Researcher: Which surface of the target does this antibody Fv cover?

Modeller: A largely helical face of a pyrin domain-containing protein from Notothenioidei fish, with a basic stretch beside nonpolar patches. All structures and outcomes here are computed, not measured.

Researcher: The target sequence is MDKRKAVKRMLSNLTMPNFANFCDELVHRKKEPRVARNRVEGKSFLEITEVLISTYNETGAVEVAAEVLNEIECNKEAAQLCKTSGAVGCGIHS

The starting binder is VH: QVQLVQSGAEVKKPGSSVKVSCKASGGGFKYSYISWVRQAPGQGLEWMGGINLPNETINYAQKFQGRVTITADESTSTAYMELSSLRSEDTAVYYCARSMQGFLHFEFWGQGTLVTVSS VL: DIQMTQSPSSLSASVGDRVTITCRASQSITEALNWYQQKPGKAPKLLIYAADLLQSGVPSRFSGSGSGTDFTLTISSLQPEDFATYYCQQVYSSTLTFGQGTKVEIK

A model of the two together, with the target as the first chain:
């Protein structure tokens, strides 16, 4: 599955609370490039997919999304994203 | 297992009301969106309305506004749809359908409830 | 409400054929479009969500495409069990609407 489609699939399957937590954690990342709150607030799952791709490119979007998912304790979703995108070792942090 | 079990078939007179129940199992009811969809004999699917349980928002299709009431009881994990002022063209199978995610896609459907409106 | 128009209303095809069903929205719905299959006497079954995402357990011969106003469901090699009616549904607006359906008959 291509990386954009994998990110879209992941976001589309988050519960409403988990989607809100994902967006909040995304804007609070300290590592550049950062996502401003106005790019996520009130946006649909489809729009957040495009924010991730445009900010981090396809490979970076998968890596950032997996990191954010693990930060909000959505570890199963992070593992599934890495699996469906074909990214080996993504979402693993020691 | 996620299941939706609906109340049984009903025969109604024109001008009366019907209330169909939809009991959800498998947990997570409070995170669900529940839709009501009907299908008249030989016809297509018609969305009637839905309830977003996380924020308690209810929306109705324009065609049914004023005749349909959707409610839910979280303590019994049961959604209800009431249709008033019944006419013969309201004869249909009524389905409930459930989405568990913020992006609505209705993975789980009830078995359907046949409502027959005849004099 | 956003109107969804499917074409064709019905079709007949042979096992192994490629089948294409289209769905047109009266305004842009981005990718907020789902596809369902319904067999006689059964509740609908979700096939595709968000225009092109295959639901778990659905055979890979089913695929979706499109964005904006024009959407397509494709069955790459029609099987006997694919005899059914297919519906699109937009979930973009607060009022969710279905297309009128496309009946697929196997010769």
């Amino acid at each position: 599955m291509d990386k954009r489609k994998a990110v879209k699939r992941m976001l589309s399957n988050l519960t409403m609370p988990n989607f809100a937590n994902f967006c909040d954690e995304l804007v609070h990342r300290k590592k550049e490039p950062r996502v401003a709150r106005n790019r996520v607030e009130g946006k649909s799952f489809l729009e957040i997919t495009e924010v991730l791709i445009s900010t981090y490119n396809e490979t970076g979007a998968v890596e950032v999304a997996a990191e954010v998912l693990n930060e909000i304790e959505c570890n199963k979703e992070a593992a599934q994203l890495c699996k469906t995108s074909g990214a080996v070792g993504c979402g693993i942090h020691s | 297992q996620v299941q939706l079990v609906q109340s049984g078939a009903e025969v109604k007179k024109p001008g009366s009301s019907v209330k169909v129940s939809c009991k959800a199992s498998g947990g997570g009811f409070k995170y669900s969106y529940i839709s009501w969809v009907r299908q008249a004999p030989g016809q297509g699917l018609e969305w009637m309305g839905g309830i977003n349980l996380p924020n308690e928002t209810i929306n109705y299709a324009q065609k049914f506004q004023g005749r349909v009431t959707i409610t839910a009881d979280e303590s019994t994990s049961t959604a209800y749809m009431e249709l008033s002022s019944l006419r013969s063209e309201d004869t249909a199978v009524y389905y409930c359908a459930r989405s568990m995610q913020g992006f609505l896609h209705f993975e789980f459907w009830g078995q359907g409830t046949l409502v027959t409106v005849s004099s | 409400d956003i109107q969804m128009t499917q074409s064709p209303s019905s079709l007949s095809a042979s096992v192994g054929d490629r089948v294409t069903i289209t769905c047109r929205a009266s305004q842009s719905i981005t990718e907020a479009l789902n596809w369902y299959q319904q067999k006689p006497g059964k509740a609908p079954k979700l096939l595709i969500y968000a225009a092109d995402l295959l639901q778990s357990g659905v055979p890979s011969r089913f695929s979706g495409s499109g964005s904006g106003t024009d959407f397509t469901l494709t069955i790459s090699s029609l099987q006997p069990e694919d005899f059914a009616t297919y519906y699109c549904q937009q979930v973009y607006s607060s009022t969710l609407t279905f297309g009128q359906g496309t009946k697929v008959e196997i010769k």

Modeller: Numbering runs sequentially along each chain. Binder residues carry VH or VL, and unprefixed residues are the target's. Initially, VL faces the basic R4, K5, K8 and R9, while the VH loops reach from S12 to P17.

Researcher: Would VH G102M + VL E31D hurt how this binder sticks?

Modeller: Yes, it's predicted to hurt. VH M102 in CDR-H3 keeps the backbone hydrogen bond to L14 and adds packing on M16 and F19. The shorter VL D31 in CDR-L1 keeps the salt bridge to K8 but loses the one to R4. Either substitution could be responsible.

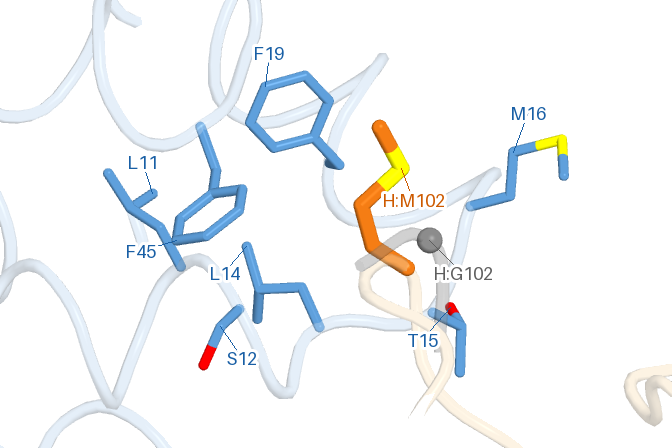
VH G102M near L14, M16 and F19, with the old side chain gray, the new one orange and target residues blue. In every panel, a dashed line is a polar contact in that particular model; the text counts only contacts that most of the models share.

Researcher: Would you expect VH G102N alone to help?

Modeller: Yes, it should help. In a shifted pose, asparagine trades glycine's bond to L14 for one to the K43 backbone and rests against F19 and S44. A small polar side chain may suit this spot by both packing and hydrogen bonding. This becomes the baseline.

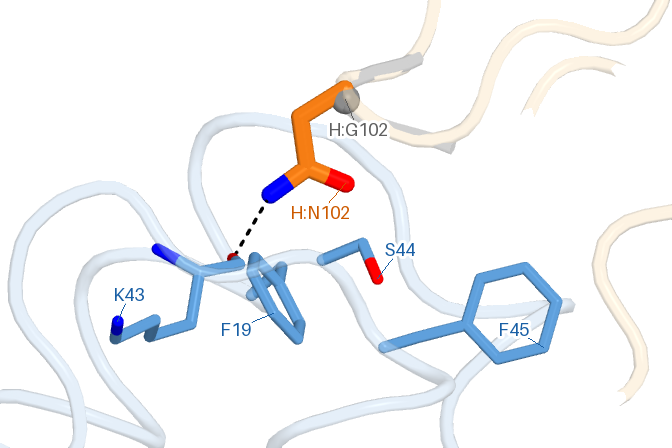
VH G102N near F19, K43 and S44, with the old binder laid onto the new pose.

Researcher: Is VL Y49K + L53R an improvement or a regression?

Modeller: A large predicted regression. In the baseline, framework residue VL Y49 contacts S12 and F45, and VL L53 in CDR-L2 lies against K5, K8, R9 and F45. The variant cannot be placed reliably, so repulsion between the added positive charges and the basic helix is only an inference.

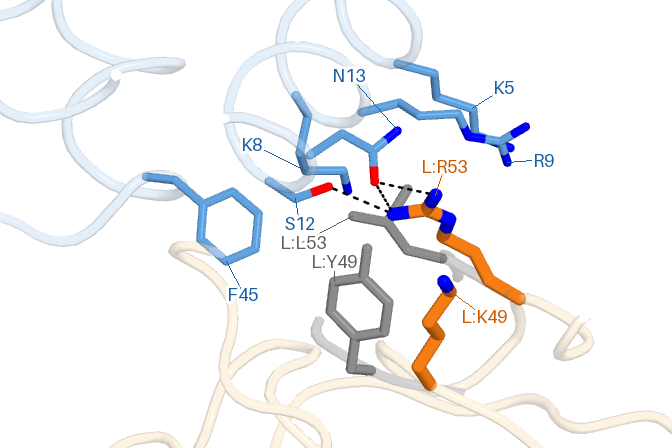
VL Y49K + L53R near K5, K8, R9 and S12.

Researcher: Does VL E31Q + Y49G + D52N make it bind better?

Modeller: No, predicted binding is far worse. The amides still hydrogen-bond to K8, but the salt bridges to R4 and K8 vanish, and glycine gives up tyrosine's contacts with S12 and F45. Lost charge and lost packing may both contribute.

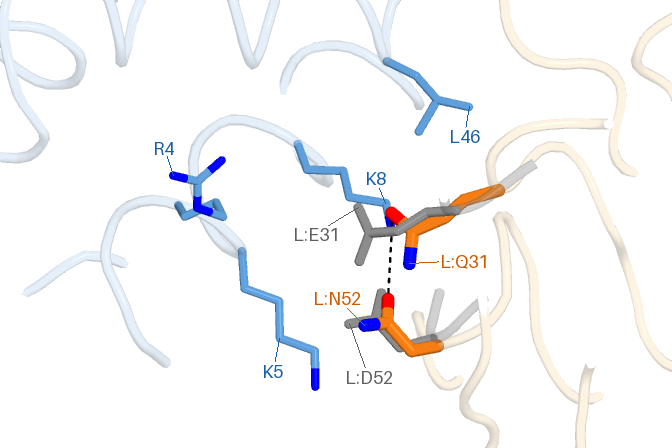
VL E31Q + D52N near R4, K5 and K8.

Researcher: Say whether VH Y31D + P54F hurts or helps.

Modeller: It is predicted to help. VH Y31 in CDR-H1 only grazes M16, and VH P54 in CDR-H2 has no lasting contact. With the pose shifting again, aspartate meets P17, phenylalanine covers M16 and P17, and VH H105 bonds to N13. The ring plausibly suits this nonpolar patch, though the substitutions share the credit. Both join the baseline.

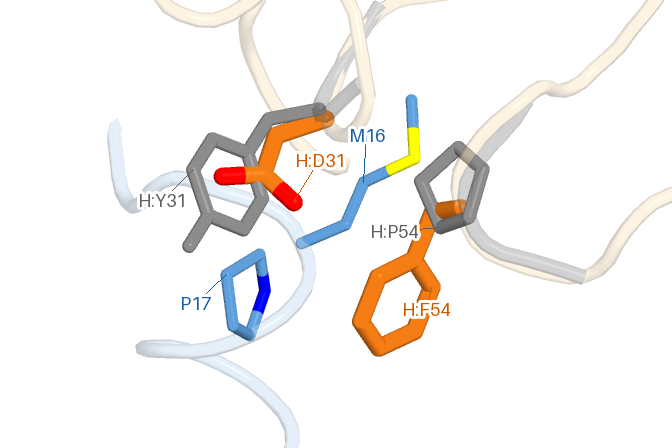
VH Y31D + P54F near M16 and P17, with the old binder laid onto the new pose.

Researcher: VH Q101Y + VL E31Y would impair recognition. True?

Modeller: True, predicted recognition falls sharply. VH Y101 keeps glutamine's contact with N13 but loses L14. VL Y31 still lies against L46 but cannot form the salt bridge to K8, which may explain part of the drop.

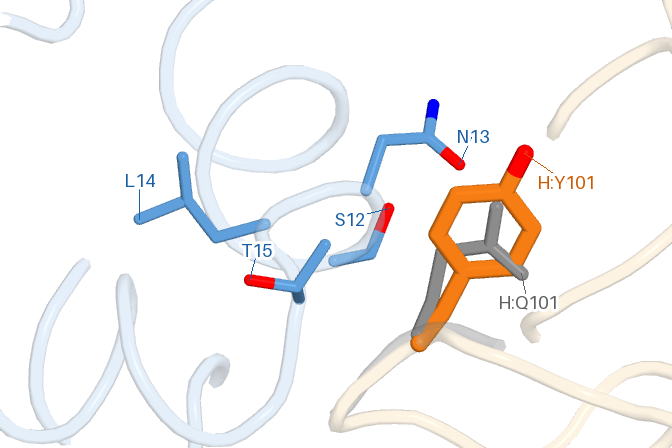
VH Q101Y near N13 and L14.

Researcher: Would VL D52T hurt binding?

Modeller: Yes, it's expected to hurt. This CDR-L2 aspartate pairs with K8 and makes a backbone hydrogen bond with K5, whereas threonine just brushes K5. VL A50 and VL L53 also lose contacts with K8, suggesting that the charge helps hold the whole loop in place.

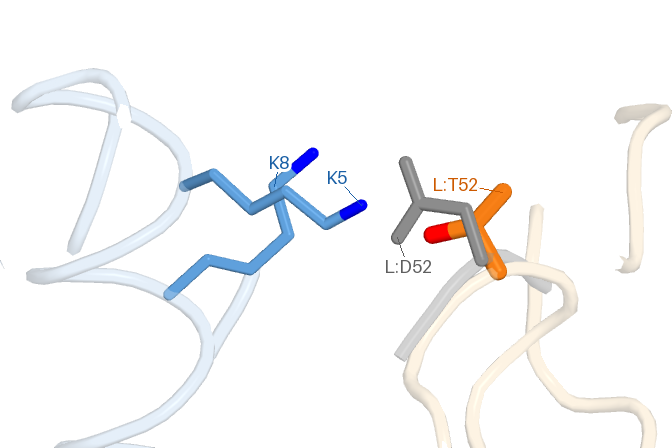
VL D52T near K5 and K8.

Researcher: Would you expect VH F54L + VH L104F + VL E31Y to help?

Modeller: No, it should hinder engagement badly. VH L54 keeps M16 but loses P17, VH F104 gives up a faint touch on M16, and VL Y31 again forfeits the K8 salt bridge. VH N102 and VL Y49 lose contacts too, so no single cause stands out.

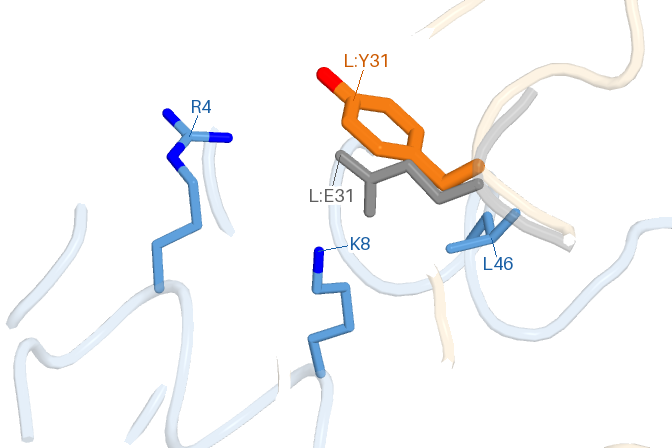
VL E31Y near R4, K8 and L46.

Researcher: Is VL L54Q an improvement or a regression?

Modeller: Neither, it's predicted to be on par. This CDR-L2 position bonds to R9 through its backbone, which glutamine does equally well. VH H105 loses its bond to N13 at no apparent cost. The baseline keeps leucine.

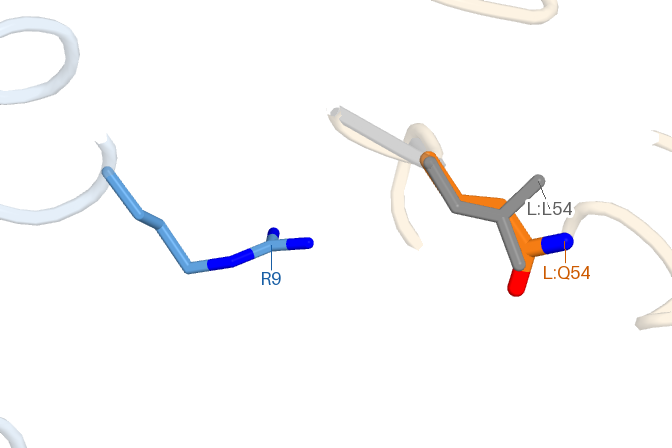
VL L54Q near R9.

Researcher: Does VH F54A make it bind better?

Modeller: No, modelled binding is worse. Alanine hardly reaches M16 and leaves P17, and a new contact between VH N52 and M16 doesn't compensate. This isolated substitution supports a role for the ring in covering the patch.

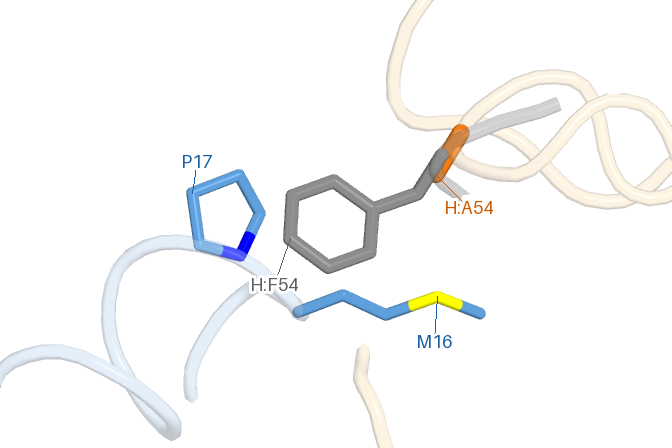
VH F54A near M16 and P17.

Researcher: Say whether VL E31L + Y49Q hurts or helps.

Modeller: It hurts greatly in the prediction. Leucine keeps the L46 contact without the K8 salt bridge. Glutamine bonds to S12 and N13 but loses tyrosine's bond to R9 and its packing on N13, and VL A50 lets go of K8. Hydrogen bonds and nonpolar contact seem poor replacements for the ring and charge together.

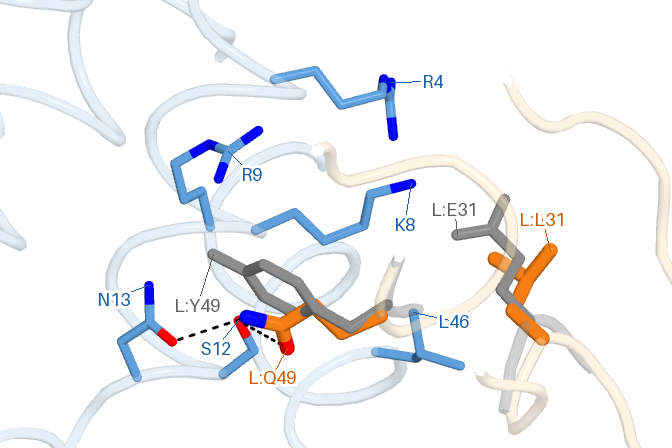
VL E31L + Y49Q near K8, R9, S12, N13 and L46.

Researcher: VL T30S would impair recognition. True?

Modeller: Not true, predicted recognition stays steady. Both residues only skim L46 from CDR-L1, so the methyl group probably matters little. The baseline keeps threonine.

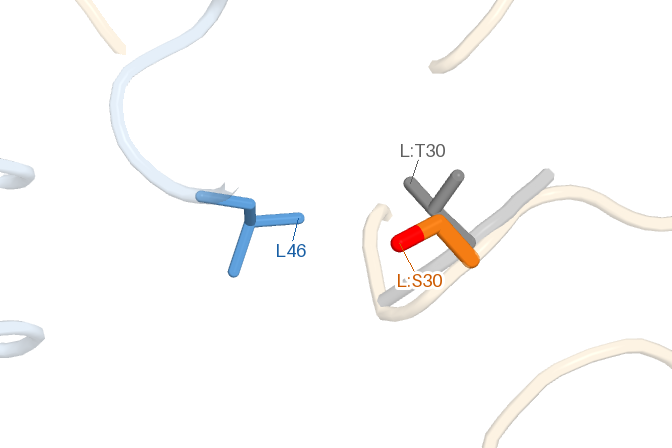
VL T30S near L46.

Researcher: Would VH G28S + M100L + Q101K hurt binding?

Modeller: No, it should help. Position 28 stays off the target, and position 100 remains marginal near T15. Where glutamine rests on N13 and L14, VH K101 hydrogen-bonds to both the side chain and backbone of N13, although VH N102 and VH H105 each lose a bond. Lysine is a plausible contributor, but its effect isn't isolated. All three enter the baseline.

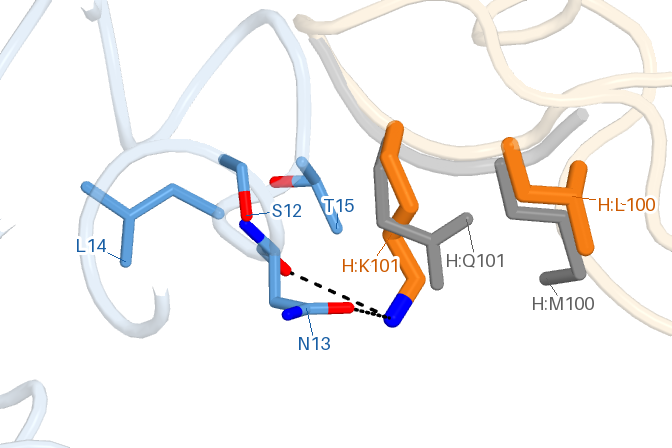
VH M100L + Q101K near N13, L14 and T15.

Researcher: Would you expect VL L53D to help?

Modeller: No, it should hinder engagement. Leucine lies along K5, K8 and R9, which aspartate scarcely touches. The VL E31 bridge to R4 and the VL D52 bond to K5 also go. Despite the positive charges, this position seems to need nonpolar contact with those long side chains.

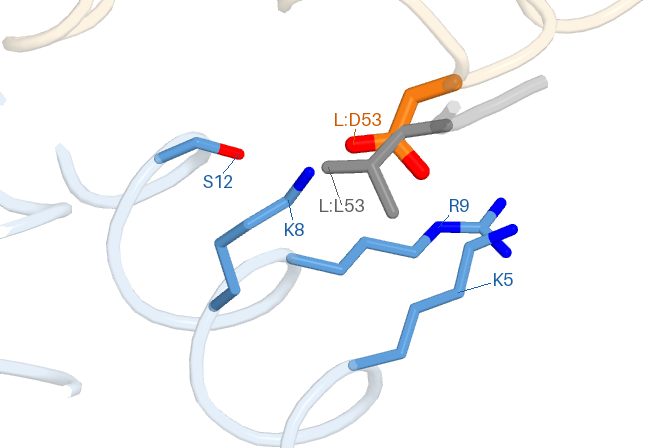
VL L53D near K5, K8 and R9.

Researcher: Is VH F103D an improvement or a regression?

Modeller: A predicted improvement. Aspartate in CDR-H3 sits against S12 and F45 just as phenylalanine does, so its own contacts don't explain the gain. VL Y49 adds packing on S12 and VL A50 on K8, perhaps because the smaller residue lets VL settle closer. This is the new baseline.

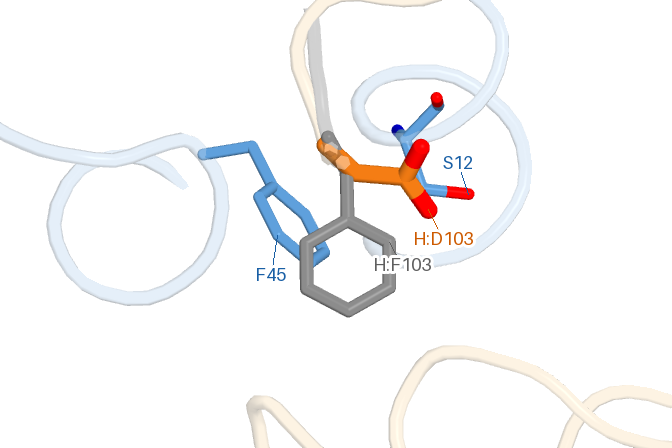
VH F103D near S12 and F45.

Researcher: Does VL L53P make it bind better?

Modeller: No, predicted binding stays about the same. Proline loses K5, as does the VL D52 backbone bond, but it still packs against K8 and R9. That remaining nonpolar contact may be enough. Leucine stays.

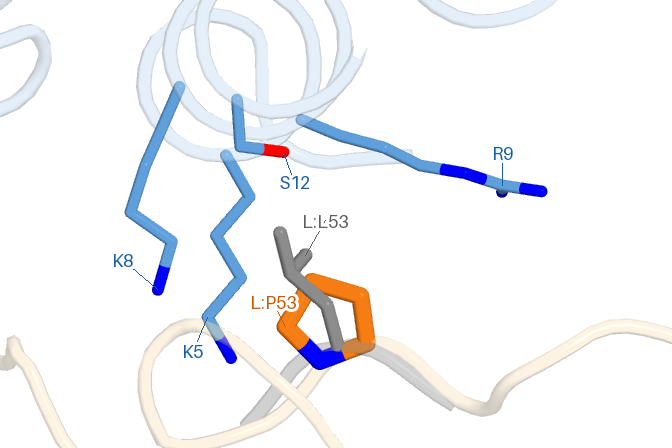
VL L53P near K5, K8 and R9.

Researcher: Say whether VH L100F + K101S hurts or helps.

Modeller: Neither, by prediction. Phenylalanine is marginal like leucine, grazing L14 as well as T15 and M16. Serine touches N13 without lysine's hydrogen bond, so that bond may be dispensable, unless the substitutions offset each other. The baseline stands.

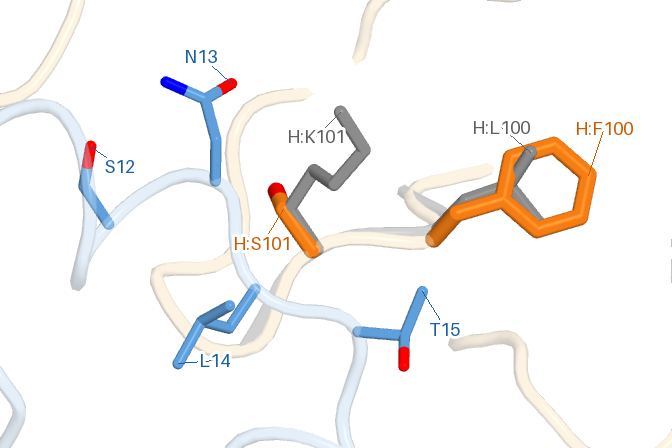
VH L100F + K101S near N13, L14 and T15.

Researcher: Which design is best overall?

Modeller: The one with VH G28S + Y31D + P54F + M100L + Q101K + G102N + F103D and an unchanged VL. Its predicted binding is far better than the start's, and its interface is confidently modelled.

Its sequence is VH: QVQLVQSGAEVKKPGSSVKVSCKASGGSFKDSYISWVRQAPGQGLEWMGGINLFNETINYAQKFQGRVTITADESTSTAYMELSSLRSEDTAVYYCARSLKNDLHFEFWGQGTLVTVSS VL: DIQMTQSPSSLSASVGDRVTITCRASQSITEALNWYQQKPGKAPKLLIYAADLLQSGVPSRFSGSGSGTDFTLTISSLQPEDFATYYCQQVYSSTLTFGQGTKVEIK

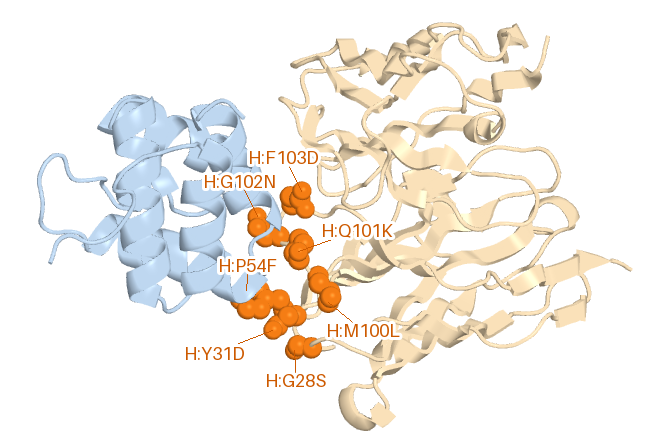
The final complex, with the target pale blue, the binder pale orange and side chains that differ from the start as orange spheres.

Researcher: What does this target want from a binder?

Modeller: At the basic helix, the predictions favor acidic VL E31 and VL D52 pairing with K8, with the glutamate also reaching R4. Beside them, they favor a nonpolar residue at VL 53 and tyrosine at VL 49, against S12 and N13. The evidence for VL 31 and VL 49 comes only from combined substitutions.

On VH, they favor an aromatic ring at 54 over M16 and P17, and aspartate over phenylalanine at 103. Asparagine suits 102, where it finally bonds to the L11 and L14 backbones and packs against M16 and F19. VH D31 meets P17 and VH K101 meets N13, though neither is tested alone. VL 30 and VL 54 tolerate the substitutions tried.

The predictions argue against removing the acids facing K8, putting a charge at VL 53, replacing VL Y49 or shrinking VH F54.